# Minibinder replacements at a protein arginine phosphatase

A helical arginine, near a threonine and an aspartate on neighboring loops, marks this site on the low molecular weight protein arginine phosphatase from Bacillota. The binder has 89 residues and meets the site mainly through helices 2 and 3. All structures and outcomes here are computed, with no affinity measurements behind them.

Target: MEEVLNILFVCTGNTCRSVMAQGLFEKMWNEFPEKKIDIKAYSAGVGAVEGINASEEALEILRNEGIDLSHHRSSKVTKELVEKAHYIFTMTRIHKDILLSLYPEAREKIRLFPEYAGMNGREISDPYGRGLENYRLIAGEIKEALKEIMARLNIVGNKDKMLE

Starting binder: MSLKEEAESLFKQIMKNRGKNYYDFAEILTAFKTAPDPEEYEAYFEALLIYLKRMAEEAEDTDEEFKEKVKDFMALLMELYKEKKEKQQ

Predicted complex (target, then binder):
């Protein structure tokens, strides 16, 4: 697999939802059967302060999944990340609208994460300040969406080979 | 009361009426207030306005007090934007 599909998860601060999405994706994709493509996940925030740790609640959720992102430092969305990404998955509509304003040339790759997963009318709400149980609920929603996204993205690579 | 204090107060009233679903909005409003780069704060401003318009459109016809608060907040947000642009010049 010479070509890598780059996906970027985006929330506001890059300390909670997008970090959980990146970590959960990496684990679940590693375990995904019969991969047809190679996929690499990144995360960033539209209003991030650079170099902030992931929230303790997000790190706890990830540790319970066997994922250690204690070294994660928040990153702001940059033109370089947007150009590198083949798909950009935003947690909410306001994140999508911000990216469309900043990077209108990338409109075709900017997608509302739950919508791309077939969860129409939904957003991945900010769990901040509502306790660890709310983080667990949001992580469950992220996992649900990731399952659909992985299956869909794997088909894209498979379709390309069949059409050759 | 300053424009920023009025905006914060009205935002809290809106949050109180709509629960916790607006925490992203609060973070993006903060990012708008603190961002020095016009490309960034203009993007935040536009997105906040679009979001507020949706909130007003999705509110029940009988919730006139909420719709008025959203309109007042949009006006304050526009004044904050004008103030921010003037400080750049």
């Amino acid at each position: 697999m010479e070509e890598v599909l780059n996906i970027l998860f985006v929330c506001t601060g890059n300390t909670c939802r997008s970090v959980m999405a990146q970590g959960l994706f990496e684990k679940m994709w590693n375990e995904f059967p019969e991969k047809k493509i190679d996929i690499k996940a990144y995360s960033a925030g539209v209003g991030a302060v650079e170099g902030i740790n992931a929230s303790e609640e997000a790190l706890e959720i990830l540790r319970n999944e066997g994922i250690d992102l204690s070294h994660h430092r928040s990153s702001k969305v940059t033109k370089e990340l947007v150009e590198k990404a083949h798909y950009i998955f935003t947690m909410t509509r306001i994140h999508k609208d911000i990216l469309l304003s900043l990077y209108p040339e990338a409109r075709e790759k900017i997608r509302l994460f739950p919508e791309y997963a077939g969860m129409n009318g939904r957003e991945i709400s900010d769990p901040y300040g509502r306790g660890l149980e709310n983080y667990r609920l949001i992580a469950g929603e992220i996992k649900e969406a990731l399952k659909e996204i992985m299956a869909r993205l794997n088909i894209v690579g498979n379709k390309d080979k069949m059409l050759e | 009361m300053s424009l920023k204090e009025e905006a914060e107060s009205l935002f809290k009233q809106i949050m109180k009426n709509r629960g916790k679903n607006y925490y992203d909005f609060a973070e993006i409003l903060t990012a708008f207030k603190t961002a020095p780069d016009p490309e960034e704060y203009e993007a935040y401003f536009e997105a906040l306005l679009i979001y507020l318009k949706r909130m007003a459109e999705e509110a029940e016809d009988t919730d006139e007090e909420f719709k008025e608060k959203v309109k007042d907040f949009m006006a304050l947000l526009m004044e904050l934007y004008k103030e921010k642009k003037e400080k750049q010049q």

Each trial makes replacements in the incumbent, the best binder so far, and is compared with it.

## E40D

With E40D in helix 3, predicted binding is weaker. Aspartate keeps glutamate's salt bridge to target K76, but binder Y44 loses its hydrogen bond to the backbone of target V46, and binder I28 leaves target I94 and I98. The shorter side chain may reach the lysine at the expense of the surrounding fit.

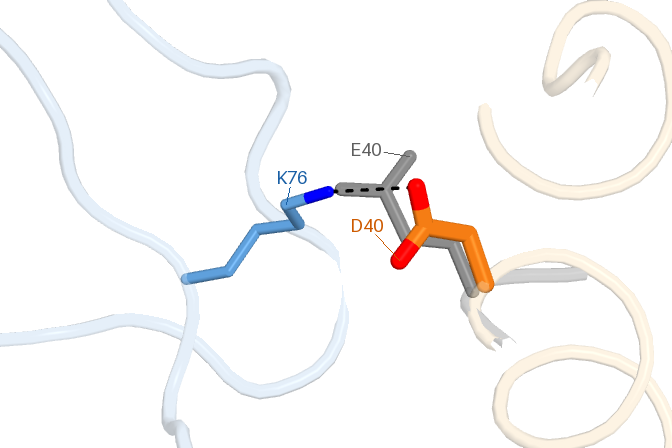
E40D beside target K76, with the old binder overlaid on the new pose; old side chains are gray, new ones orange and target residues blue. Dashes in these pictures mark polar contacts in a single prediction; the description keeps to bonds found in a majority of the models.

## K20D and R54Y

K20D, in a loop, and R54Y, in helix 3, come out behind in the prediction. The aspartate forms a salt bridge with target R130, which lysine only grazed. The tyrosine trades a salt bridge to target D97 for a hydrogen bond and lies against R93 and I94. However, the binder shifts, and its I28 and Y44 lose the same contacts as before, perhaps outweighing these gains.

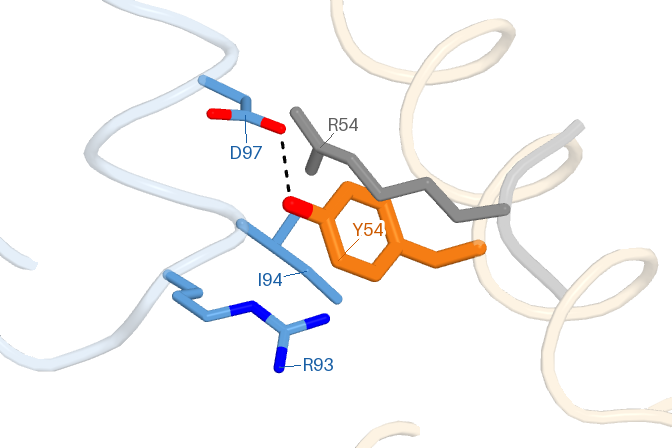
R54Y with target R93, I94 and D97, the old binder overlaid on the new pose.

## K20W, E27Q, I28D and E40Q

Combining K20W, E27Q, I28D and E40Q makes predicted binding far weaker. No reliable binding arrangement emerges. Placing a charge where binder I28, on helix 2, met the hydrophobic target I94 and I98 is a plausible cause, as is removing the charge that paired with target K76.

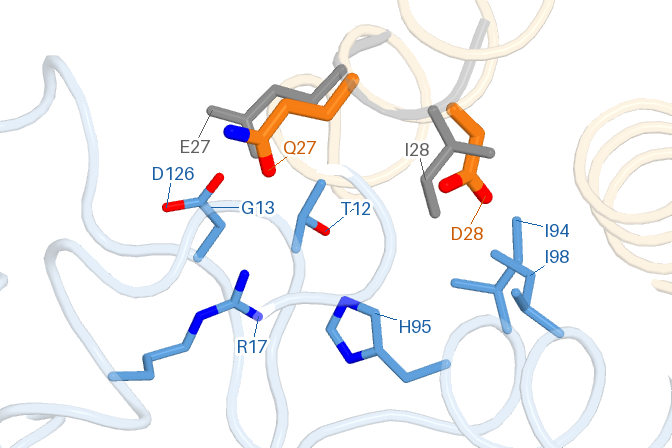
I28D and E27Q overlaid on the earlier pose, with target T12, R17, I94 and I98.

## K20D and I28Y

The pair K20D and I28Y falls far behind in the prediction, with its placement unresolved. K20D allowed a defined complex earlier, so suspicion rests on the tyrosine, which may be too bulky beside target I94 and I98.

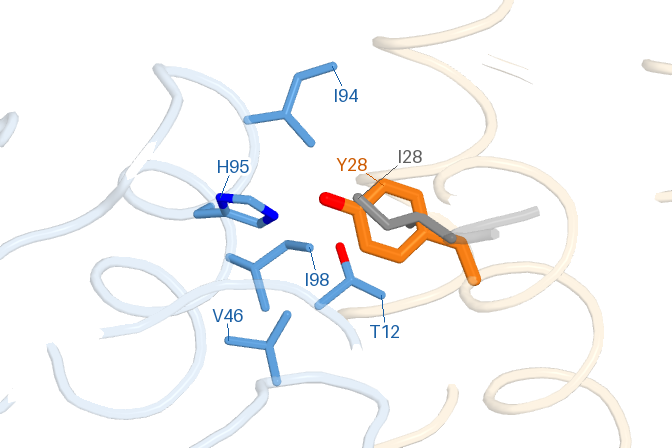
I28Y among target T12, V46, I94, H95 and I98.

## I28V, E39D, Y44V and Y51R

Predicted binding is much weaker with I28V, E39D, Y44V and Y51R. The complex is too uncertain to interpret. Binder E39 hardly reached the target, but the other three residues covered target I94 and I98. Smaller or charged side chains probably cover them poorly, and valine lacks the hydroxyl that binder Y44 offers the target backbone.

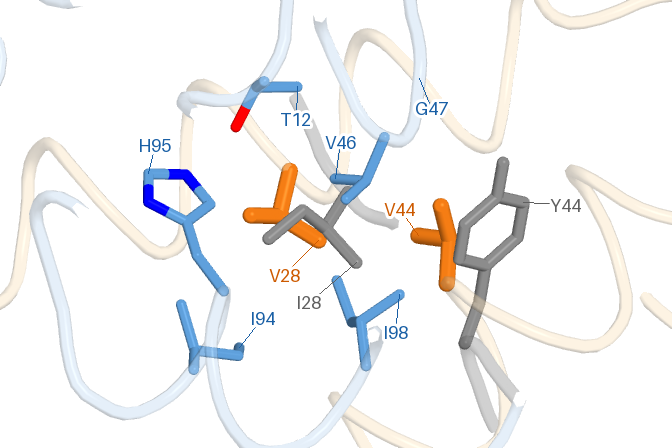
I28V and Y44V near target V46, I94 and I98.

## K20E and E27M

K20E with E27M comes out ahead in the prediction and becomes the incumbent. The loop glutamate hydrogen-bonds to target S125. On helix 2, methionine keeps the old contact with target T12 and extends it to G13, where a flexible, uncharged chain may lie more comfortably. Either replacement could account for the gain.

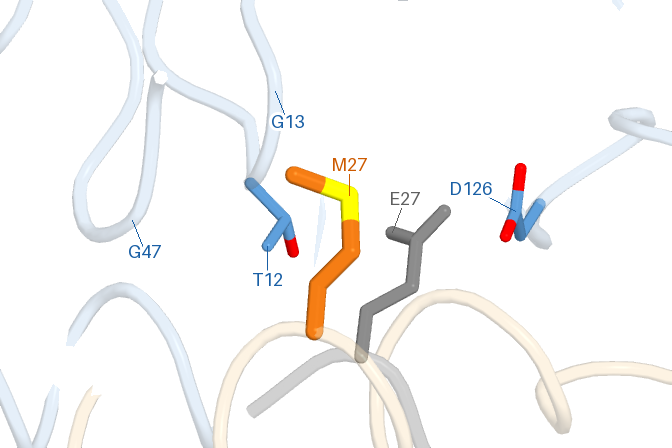
E27M with target T12, G13, G47 and D126.

## D24S

D24S, in helix 2, leaves predicted binding far weaker. Serine preserves the hydrogen bonds with target T12 and D126, but the salt bridge to target R17 becomes a simple hydrogen bond. The charge pair appears to be worth more than any relief from moving a negative charge away from target D126.

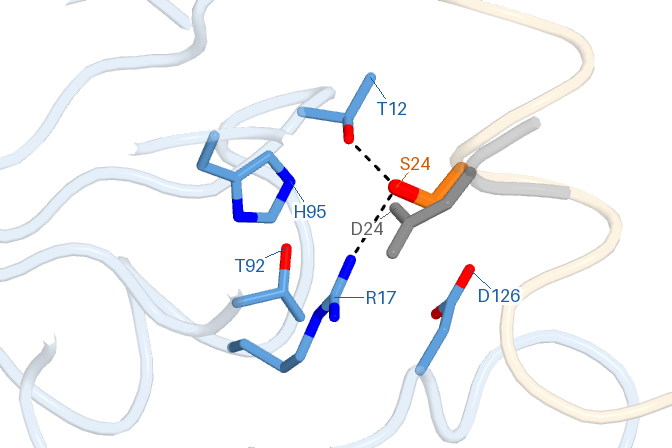
D24S with target T12, R17 and D126.

## D24K

The charge reversal D24K finishes far behind in the prediction. The binder has no dependable position on the target. Lysine would face the positive target R17, so this result, like the serine's, suggests a need for negative charge here.

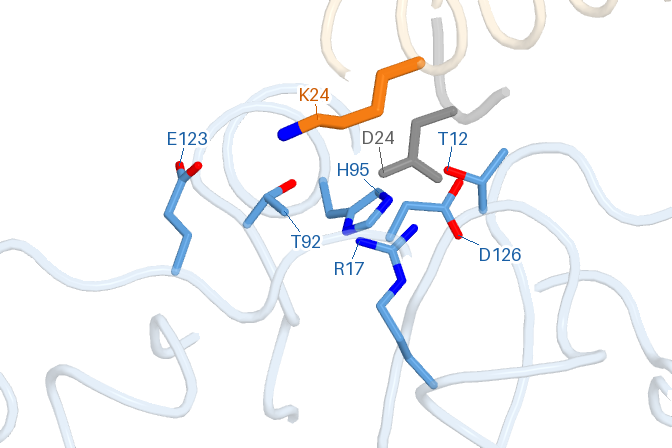
D24K near target T12, R17, E123 and D126.

## I50K

Predicted binding is stronger with I50K in helix 3, and the replacement is carried forward. Isoleucine only brushed target D97, whereas lysine lies along it and forms a salt bridge. A long, positive side chain seems better matched to this carboxylate.

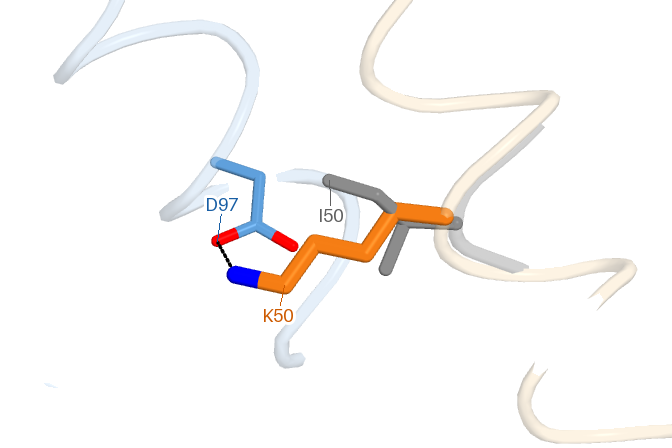
I50K beside target D97.

## Y23V, I28M, K50W and R54Y

Together, Y23V, I28M, K50W and R54Y come out far behind in the prediction, without a trustworthy complex. Tryptophan cannot form the new salt bridge to target D97, and methionine changes the shape presented to target I94 and I98. Binder Y23 previously touched target Y128, and binder R54 had come to lie against target R93. The contributions cannot be separated.

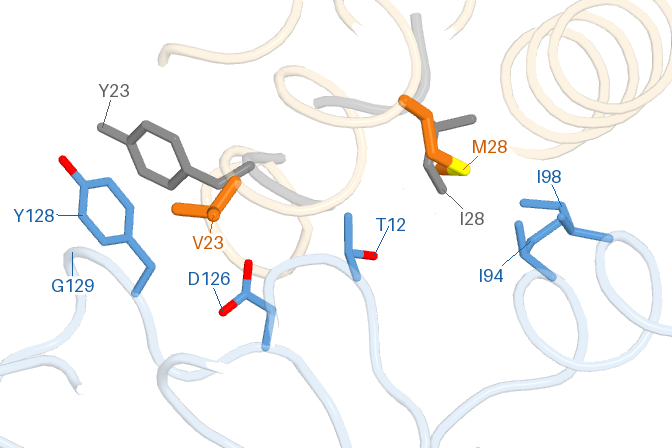
I28M and Y23V with target I94, I98 and Y128.

## E20M, Y23F, E39D and E40L

The set E20M, Y23F, E39D and E40L gives much weaker predicted binding. Methionine loses the hydrogen bond to target S125, and leucine exchanges the salt bridge to target K76 for contact with L102. Phenylalanine still meets target Y128 and position 39 remains peripheral, so the lost polar interactions are the likelier cause.

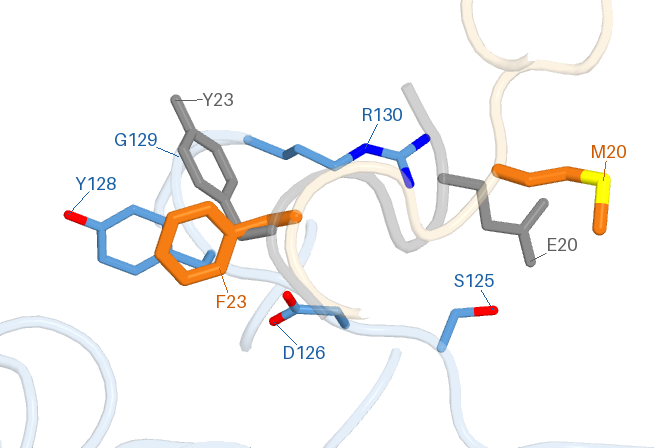
Y23F and E20M near target S125, Y128 and R130.

## Y51H

Y51H, in helix 3, comes out about level in the prediction, and the incumbent stays. Histidine rests against target I94, which tyrosine only skims in the incumbent, while binder E20 loses some contact with target S125. Either ring seems acceptable in this setting.

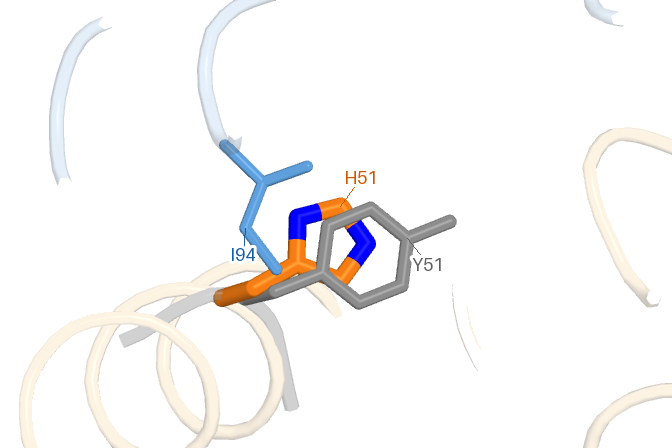
Y51H beside target I94.

## Y23D and R54P

With Y23D and R54P, predicted binding is weaker. On helix 2, aspartate still touches target Y128 but brings negative charge close to D126. Proline gives up the contact with target R93 and may distort helix 3. Repulsion or distortion could explain the decline.

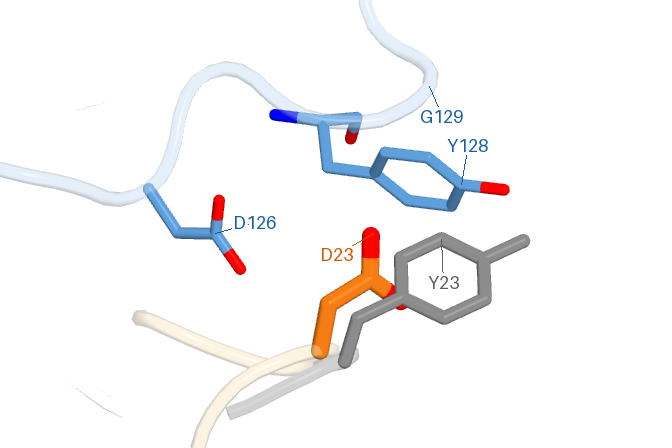
Y23D with target D126, Y128 and G129.

## Y44K and Y51L

Y44K and Y51L put the variant far behind in the prediction, with no settled placement. Binder Y51 contributed little contact, making Y44K the stronger suspect. It removes the ring against target I98 and the hydroxyl directed at the V46 backbone, and may bring positive charge near target K76.

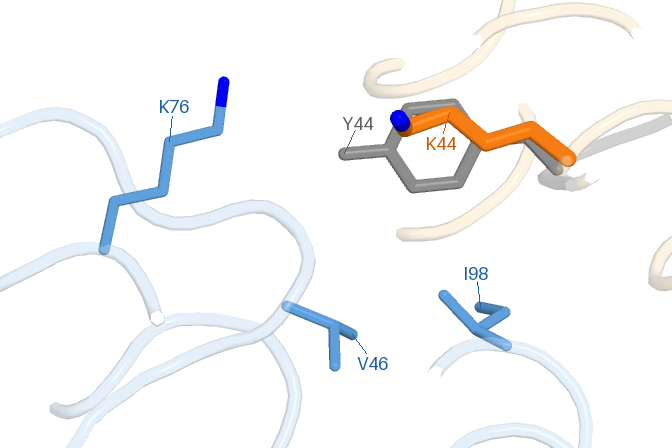
Y44K overlaid on the earlier pose, with target V46, K76 and I98.

## N21Q, Y23G, F25Y and R54E

N21Q, Y23G, F25Y and R54E come out ahead in the prediction, and all are retained. Glutamate turns the like-charge encounter with target R93 into a salt bridge, and binder Y51 now lies against target R93 and D97, hydrogen-bonding to the latter. On helix 2, glutamine loses a hydrogen bond to the target D126 backbone, glycine gives up target Y128, and tyrosine keeps phenylalanine's contact with target I94. The charge reversal is an appealing explanation, but no variant isolates it.

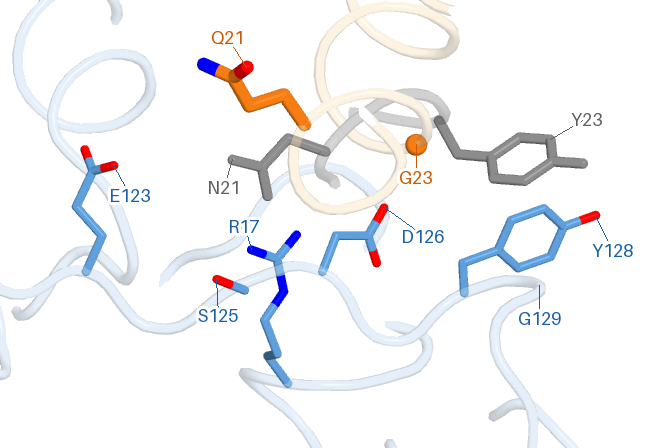
N21Q and Y23G near target S125, D126 and Y128.

## E39F, E40D, Y44L and E54D

Predicted binding is far weaker after E39F, E40D, Y44L and E54D, all in helix 3. Phenylalanine gains contact with target L102 and Y103, but the shorter acids lose the salt bridges to target K76 and R93. Leucine still touches target I98 but cannot hydrogen-bond to V46. The added hydrophobic contact apparently fails to compensate.

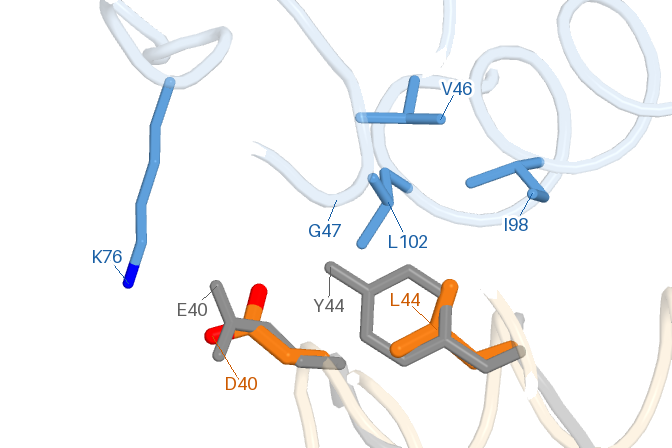
Y44L and E40D near target V46, K76, I98 and L102.

## K33I and K71R

K33I in helix 2 and K71R in helix 4 leave predicted binding essentially unchanged, and neither is kept. Neither position holds a contact with the target before or after, which fits the outcome. A new backbone hydrogen bond between binder E20 and target D126 brings no evident benefit.

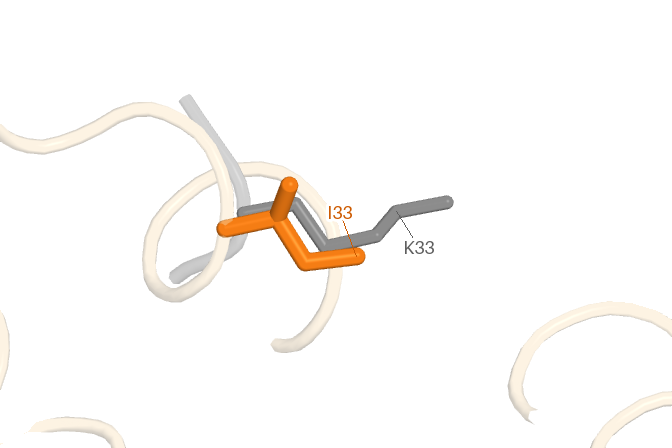
K33I, with no target residue close enough to draw.

## The final binder and its target

The best design carries K20E, N21Q, Y23G, F25Y, E27M, I50K and R54E. Its interface is modelled with confidence, and its predicted binding is far stronger than that of the starting binder.

Final binder: MSLKEEAESLFKQIMKNRGEQYGDYAMILTAFKTAPDPEEYEAYFEALLKYLKEMAEEAEDTDEEFKEKVKDFMALLMELYKEKKEKQQ

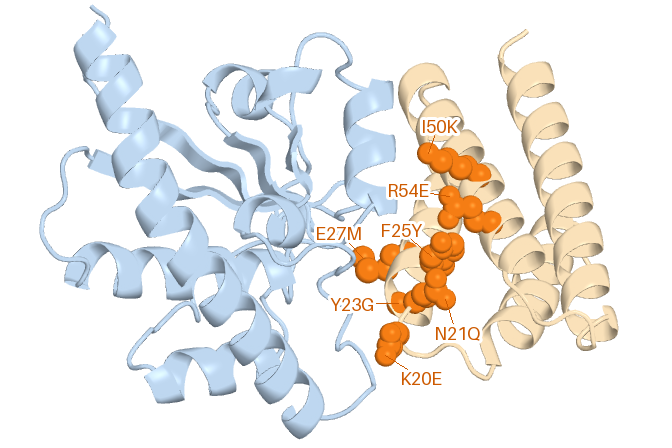
The final complex, with the target pale blue, the binder pale orange and side chains that differ from the start as orange spheres.

The predictions favor aspartate at binder position 24, paired with target R17 and hydrogen-bonded to T12. They favor isoleucine at 28 against target I94 and I98, and tyrosine at 44 reaching I98 and the V46 backbone, although both were replaced only in combinations. Small binder residues A43 and A47 fit against target L102 and the two isoleucines, while binder Y25 and Y51 cover I94 and binder M27 covers T12 and G13.

Around this center, the predictions favor long, complementary charges: glutamate at 40 for target K76, lysine at 50 for target D97 and, less certainly, glutamate at 54 for target R93. They argue against neutralizing or reversing position 24, reshaping position 28, removing the tyrosine at 44, or shortening the glutamate at 40, even when its salt bridge survives.